Side-chain replacements in a minibinder against a bacterial SCP2 domain

The target is a bacterial SCP2 domain-containing protein.

Target sequence: MDHKITKDEVLKRVSSKITEIGPIGGSINIIIKELGCFHIKDSQGKNIVACEEADADCTVTLSADLYQDILDHKTSGMMAFMQGQLSIDGDMSLAMKVGELIN

Starting binder: SHRELKREALRAARSAKNREERIDAVGEAFAALLRIRGEEKGDESELEAYGQFFKSHFYKSDDDEELDDILEYLEQQ

Modelled complex:
Amino acid sequence: MDHKITKDEVLKRVSSKITEIGPIGGSINIIIKELGCFHIKDSQGKNIVACEEADADCTVTLSADLYQDILDHKTSGMMAFMQGQLSIDGDMSLAMKVGELIN
Amino acid sequence: SHRELKREALRAARSAKNREERIDAVGEAFAALLRIRGEEKGDESELEAYGQFFKSHFYKSDDDEELDDILEYLEQQ
Repeated sequence: MDHKITKDEVLKRVSSKITEIGPIGGSINIIIKELGCFHIKDSQGKNIVACEEADADCTVTLSADLYQDILDHKTSGMMAFMQGQLSIDGDMSLAMKVGELIN
Repeated sequence: SHRELKREALRAARSAKNREERIDAVGEAFAALLRIRGEEKGDESELEAYGQFFKSHFYKSDDDEELDDILEYLEQQ
């Protein structure tokens, strides 16, 4: 069974994870190359997730292949960051929450 | 030096008596690495926050494989 994660599947997974994490205290872009941008914003204690690019306090960029490897437990978000496979721009404390969202 | 602190923390991680000591030591090695990289880039403002998030993550998690993988990576840096 050859399965390649889709934009809708990413959106559903991120939305589920953000519910578990709770209010993030800011805004995040997750750019998964070839799939798109997933914007998460804490609006008065409620996280809102959208498939769109917007101004954010932190932007994390990774390839779709890397994201798939994280989902397959071949690596982790924290390990990928330490190895330079993730690009981080902006508020580093929010970058750590992105690690929770993509694991 | 931050390099010495990293080396000492890694030694402590390998000699830790329990999981809490191991997490703390790996977290200190991680913080030291970030300070080394932060000095090179001049961005040290959030390094304490990273240390706290690292420890909090592993205190809540049972993922010892990730912790071990990170320790091995830090030893190579």

All structures and binding effects described here were computed, not measured.

1. Ile70→Ala shortened a helix 4 side chain that lay against the target's Met78, Met79 and Met82. Set against the starting design, this variant was predicted to be a far stronger binder, and it became the current lead. Ala70 touched only Met82, and binder Tyr73 lost a backbone hydrogen bond to that residue, but binder Phe53 gained the target's Phe81, Ile88 and Ala95. Removing bulk probably let helix 3 seat more fully.

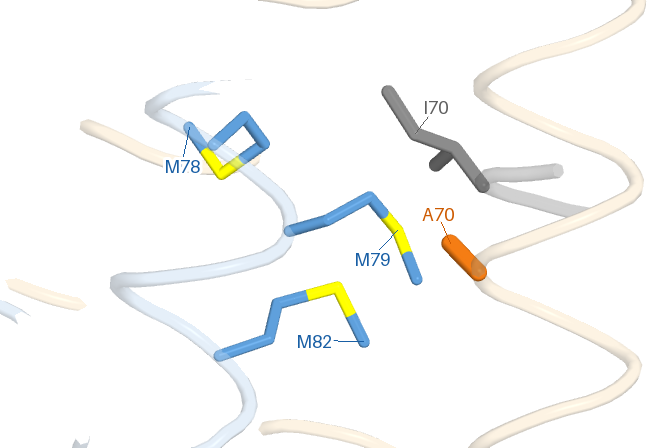
Ile70→Ala beside target Met78, Met79 and Met82, with the old side chain gray, the new one orange and target residues blue. Here and below, any dashes link polar atoms that lie close in one sampled model; only those that persist from model to model count as bonds in the text.

2. Ala49→Val + Phe58→Tyr + Lys60→Arg altered helix 3 residues touching the target's Met92, Met78 and Met96, respectively. As I read the prediction, this was a loss for binding. Arg60 formed a salt bridge with target Glu100 and Tyr58 kept Met78, but Val49 only grazed Met92, and binder Phe53 surrendered its three new partners. The salt bridge apparently could not compensate.

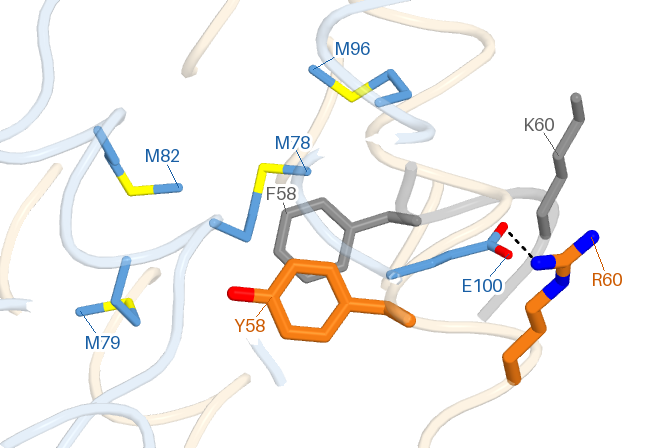
Phe58→Tyr and Lys60→Arg with target Met78, Met79, Met82, Met96 and Glu100.

3. Ser56→Ala removed a hydroxyl from a helix 3 residue that just brushed the target's Met96. The variant was expected to bind about as well as the current lead and was not kept. Alanine made the same glancing contact, so the hydroxyl probably contributed little.

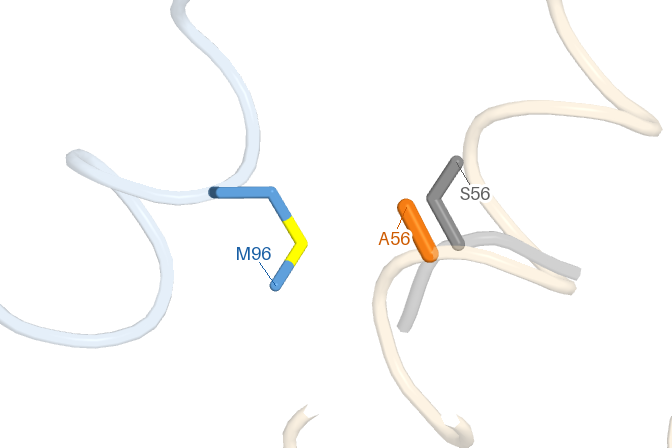
Ser56→Ala near target Met96.

4. Phe53→Tyr added a hydroxyl to the helix 3 ring nestled among the target's Met78, Phe81, Ile88, Met92, Ala95 and Met96. In the current lead, it seemed unfavorable to modelled binding. The binder shifted, and Tyr53 retained only Met96. This nonpolar pocket likely offers a hydroxyl neither room nor a partner.

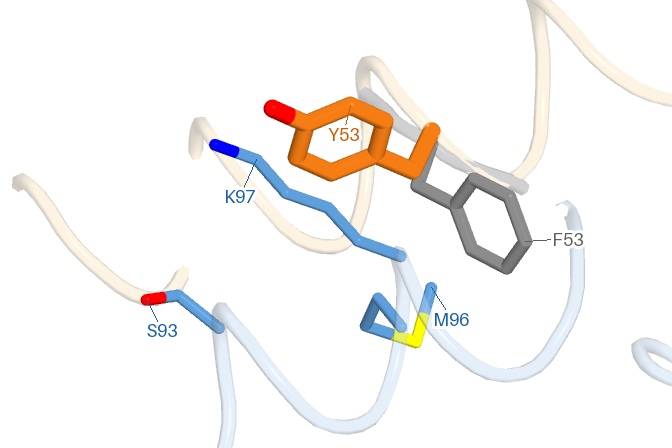
Phe53→Tyr with target Ser93, Met96 and Lys97, the old binder laid onto the new pose.

5. Ser56→Arg + Glu66→Lys + Ala70→Leu changed residues that, respectively, grazed the target's Met96, hydrogen-bonded to Ser76 and touched Met82. Together they probably left the binder holding far less tightly, by prediction. No reliable placement emerged. Renewed bulk at 70 and charge reversal at 66 are both plausible causes.

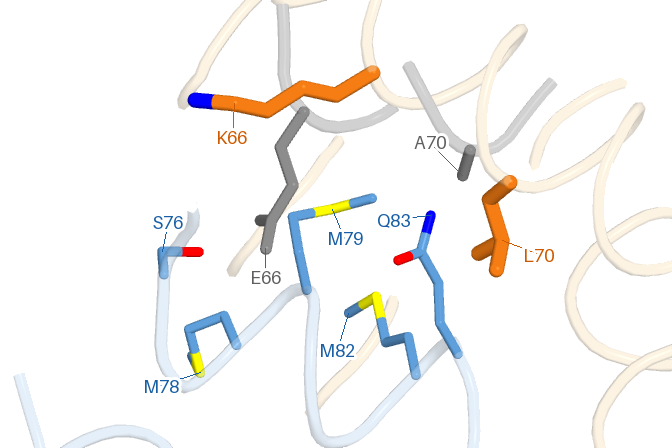
Glu66→Lys and Ala70→Leu with target Ser76, Met78, Met79, Met82 and Gln83.

6. Phe54→Val trimmed a helix 3 residue resting on the target's Met78 and Met82. Against the current lead, the variant was computed to be a stronger binder, and it took over. Val54 kept both methionines and added target Phe81, although binder Tyr73 let go of Met82. A compact hydrophobe may fit better beside the Phe53 ring.

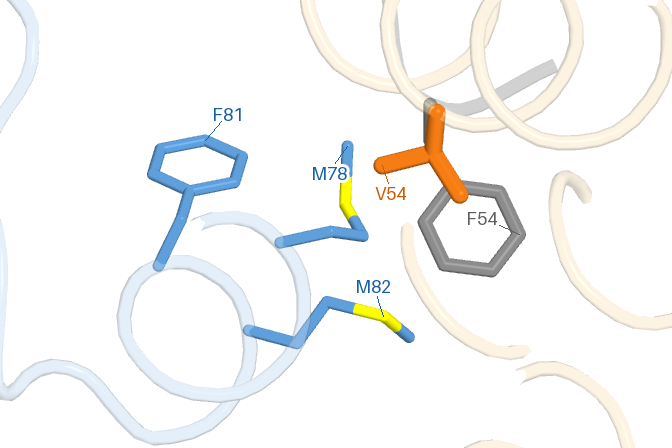
Phe54→Val among target Met78, Phe81 and Met82.

7. Val26→Gln + Arg37→Tyr + Tyr50→Val involved helices 2 and 3. Val26 had skimmed the target's Met82, Arg37 had hydrogen-bonded to its backbone, and Tyr50 had touched Phe81 and Met92 while hydrogen-bonding to the Ile88 backbone. I took the prediction as a large loss for binding. The binder moved, Gln26 and Tyr37 found no lasting partners, and Val50 kept only the nonpolar contacts. Binder Phe53 also partly left its pocket, perhaps because both anchoring bonds were gone.

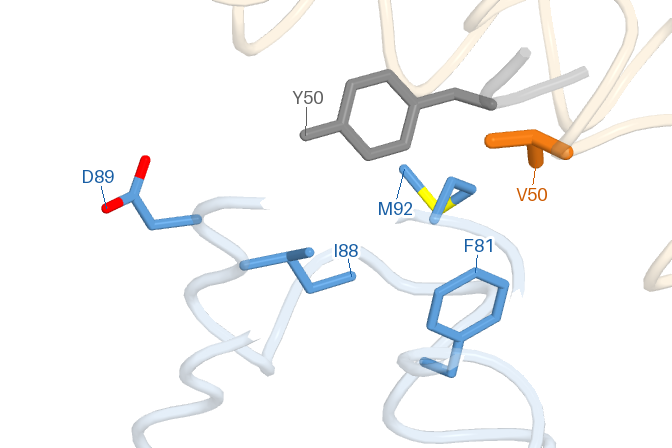
Tyr50→Val with target Phe81, Ile88, Asp89 and Met92.

8. Ala32→Asp + Asp69→Glu + Leu71→Ile changed one helix 2 and two helix 4 residues, of which only Asp69 steadily touched the target, at Met79. The variant was expected to bind more tightly and became the current lead. Glu69 kept Met79, while the other two stayed off the interface. Binder Ala49 picked up target Met92 and Tyr73 regained Met82, though Val54 lost Phe81. These small shifts do not clearly explain the gain or single out a replacement.

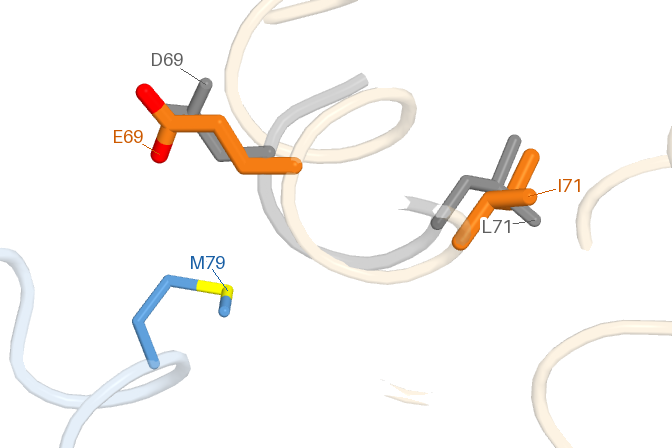
Asp69→Glu and Leu71→Ile, with target Met79.

9. Glu66→Leu replaced the helix 4 carboxylate that hydrogen-bonded to the target's Ser76 and lay against Met79. It appeared strongly unfavorable to predicted binding. Leu66 touched Met78 and Met79 but could not bond to the serine, and binder Tyr50 lost its bond to target Ile88. The glutamate may help hold the whole binder in register.

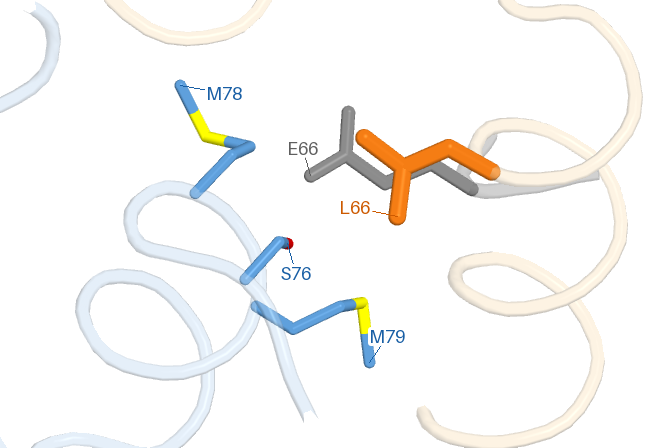
Glu66→Leu beside target Ser76, Met78 and Met79.

10. Phe53→Gln + Phe58→Tyr + Glu66→Asp altered the pocket-filling ring, a ring on the target's Met78, and the partner of its Ser76. By computation, this probably left binding far weaker. Tyr58 kept Met78, but Gln53 held only Phe81 and Met96, and the shorter Asp66 scarcely reached Ser76. A polar amide in the pocket and the missing hydrogen bond could each be responsible.

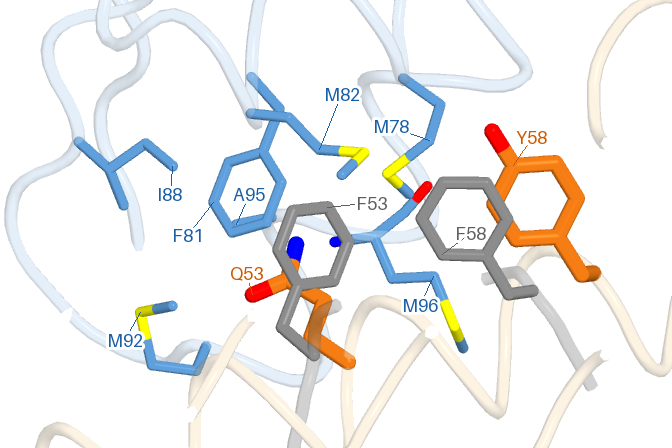
Phe53→Gln and Phe58→Tyr with target Met78, Phe81, Met82, Ile88, Met92, Ala95 and Met96.

11. Ser45→Ala + Tyr50→Glu + Glu66→Leu changed a helix 3 residue without steady target contact and those bonded to the target's Ile88 and Ser76. Relative to the current lead, the variant was modelled as a weaker binder. Ala45 stayed clear, Glu50 touched only Phe81, and Leu66 met Ser76 and Met79. Losing both hydrogen bonds likely hurt, but the contacts do not explain why Glu66→Leu alone cost more.

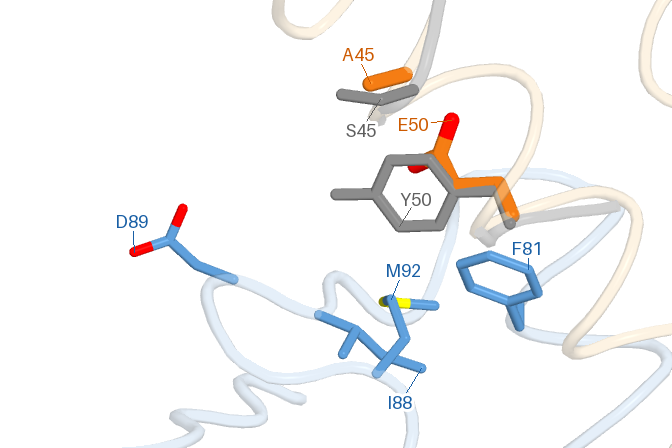
Tyr50→Glu and Ser45→Ala, with target Phe81, Ile88, Asp89 and Met92.

12. Phe30→Tyr + Tyr50→Phe + Tyr73→Phe added one hydroxyl and removed two. Phe30, on helix 2, had touched the target's Phe81 and Met82, Tyr50 had bonded to Ile88, and Tyr73 had covered Met79, Met82 and Gln83. To my eye, the prediction was a loss for binding. All three rings kept their packing, making the vanished Ile88 hydrogen bond the likeliest cause, though it was not isolated.

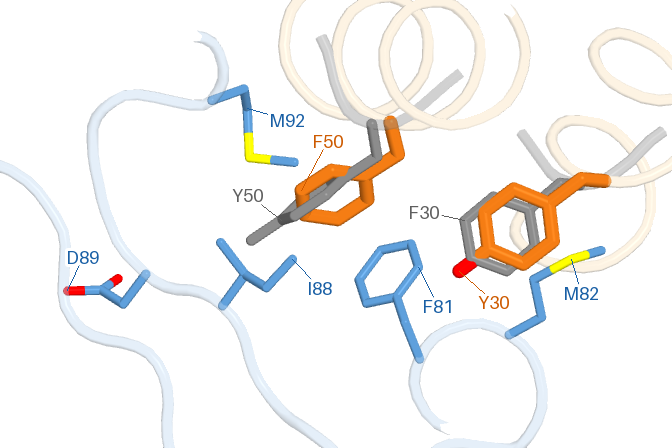
Tyr50→Phe and Phe30→Tyr with target Phe81, Met82, Ile88, Asp89 and Met92.

13. Tyr50→Met exchanged only the ring that touched the target's Phe81 and Met92 and bonded to its Ile88 backbone. The variant was expected to bind less tightly than the current lead. Methionine preserved both nonpolar contacts but not the bond, and binder Ala49 and Lys60 slipped off target Met92 and Met96. Hydrophobicity alone seemed insufficient here.

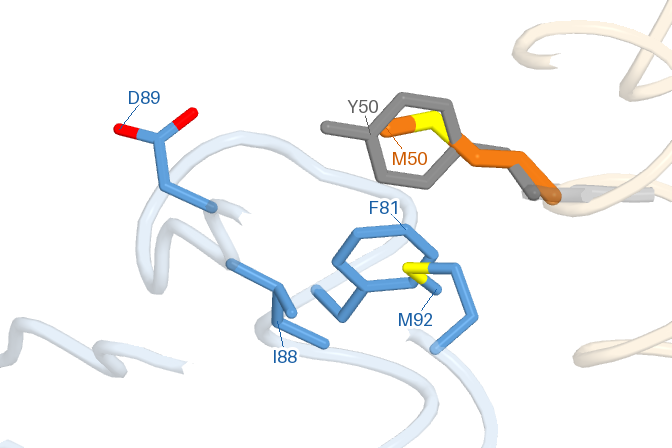
Tyr50→Met with target Phe81, Ile88, Asp89 and Met92.

14. Phe30→Arg + Phe53→Asn + Ala70→Gly replaced the ring on the target's Phe81 and Met82, the ring in its pocket, and the methyl against Met82. In the model, the combination looked highly unfavorable to binding. The binder could not be placed with confidence. Polar groups presumably suited these greasy surfaces poorly, and glycine may have loosened helix 4.

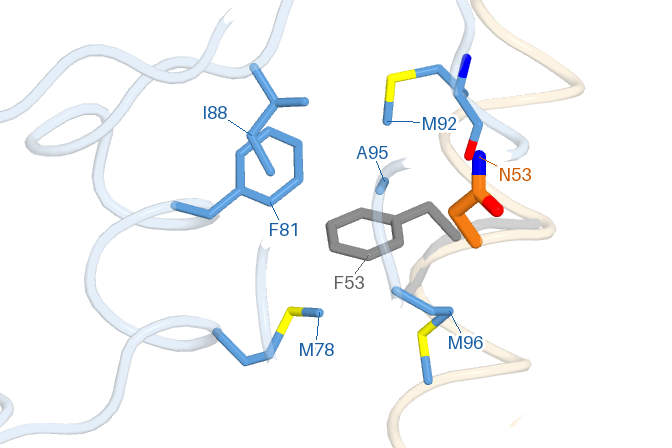
Phe53→Asn with target Met78, Phe81, Ile88, Met92, Ala95 and Met96, the variant laid onto the earlier design's pose.

15. Tyr73→Gln removed the helix 4 ring spanning the target's Met79, Met82 and Gln83. It probably left the binder holding less tightly, according to the model. Gln73 hydrogen-bonded to Gln83 but abandoned both methionines. Despite gains elsewhere, including a bond from binder Arg37 to the Met82 backbone, broad nonpolar cover was apparently worth more.

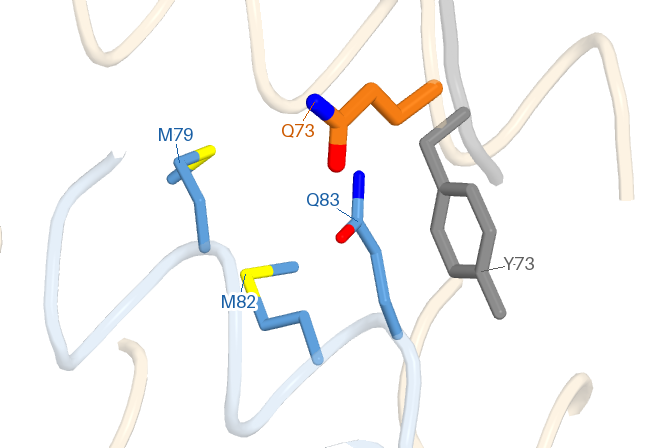
Tyr73→Gln beside target Met79, Met82 and Gln83.

16. Val54→Glu + Glu66→Asp + Tyr73→Val altered residues that met the target's Met78 and Met82, its Ser76 and Met79, and its Met79, Met82 and Gln83, respectively. Compared with the current lead, the variant was predicted to be a far weaker binder. No dependable complex emerged. A charge among methionines, a shorter acid and a missing ring may all have contributed.

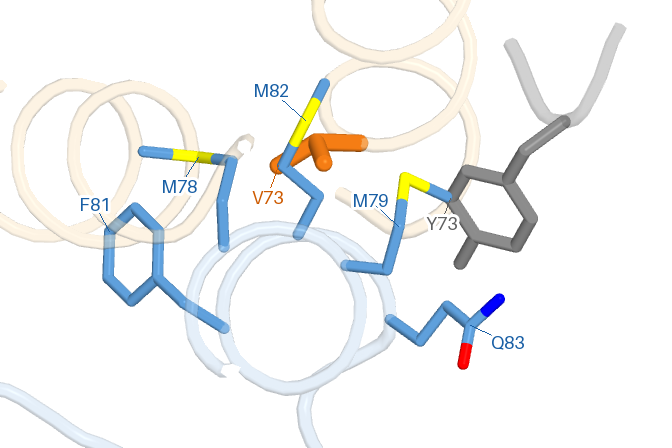
Tyr73→Val with target Met78, Met79, Phe81, Met82 and Gln83, the variant laid onto the earlier design's pose.

The best design overall was variant 8, carrying Ile70→Ala + Phe54→Val + Ala32→Asp + Asp69→Glu + Leu71→Ile. It was predicted to bind far better than the starting design, with a confidently modelled interface.

Final binder: SHRELKREALRAARSAKNREERIDAVGEAFADLLRIRGEEKGDESELEAYGQFVKSHFYKSDDDEELDEAIEYLEQQ

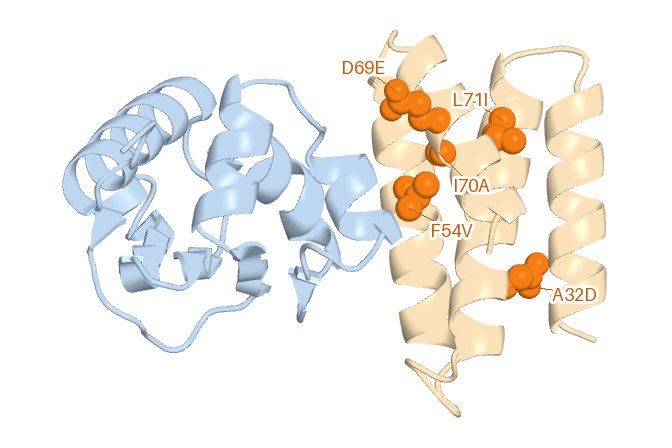
The whole final complex, with the target pale blue, the binder pale orange and side chains that differ from the start as orange spheres.

Against this methionine-rich target, the predictions favor a close nonpolar fit led by binder helices 3 and 4. They favor phenylalanine at 53, in the pocket lined by the target's Met78, Phe81, Ile88, Met92, Ala95 and Met96, with compact residues nearby: valine at 54 and alanine at 70. Tyrosine at 73 covers the target's Met79 and Met82, while binder Phe30, His57, Phe58 and Leu74 extend the packing.

Two polar anchors also appear to matter: binder Tyr50 to the target's Ile88 backbone, and binder Glu66 to its Ser76. Binder Lys60 adds a salt bridge to target Glu100 in the final model, though its value was never tested alone. The predictions argue against bulk at 54 or 70, polar groups at 53, replacing either anchor with a hydrophobe, and trading the ring at 73 for a hydrogen bond.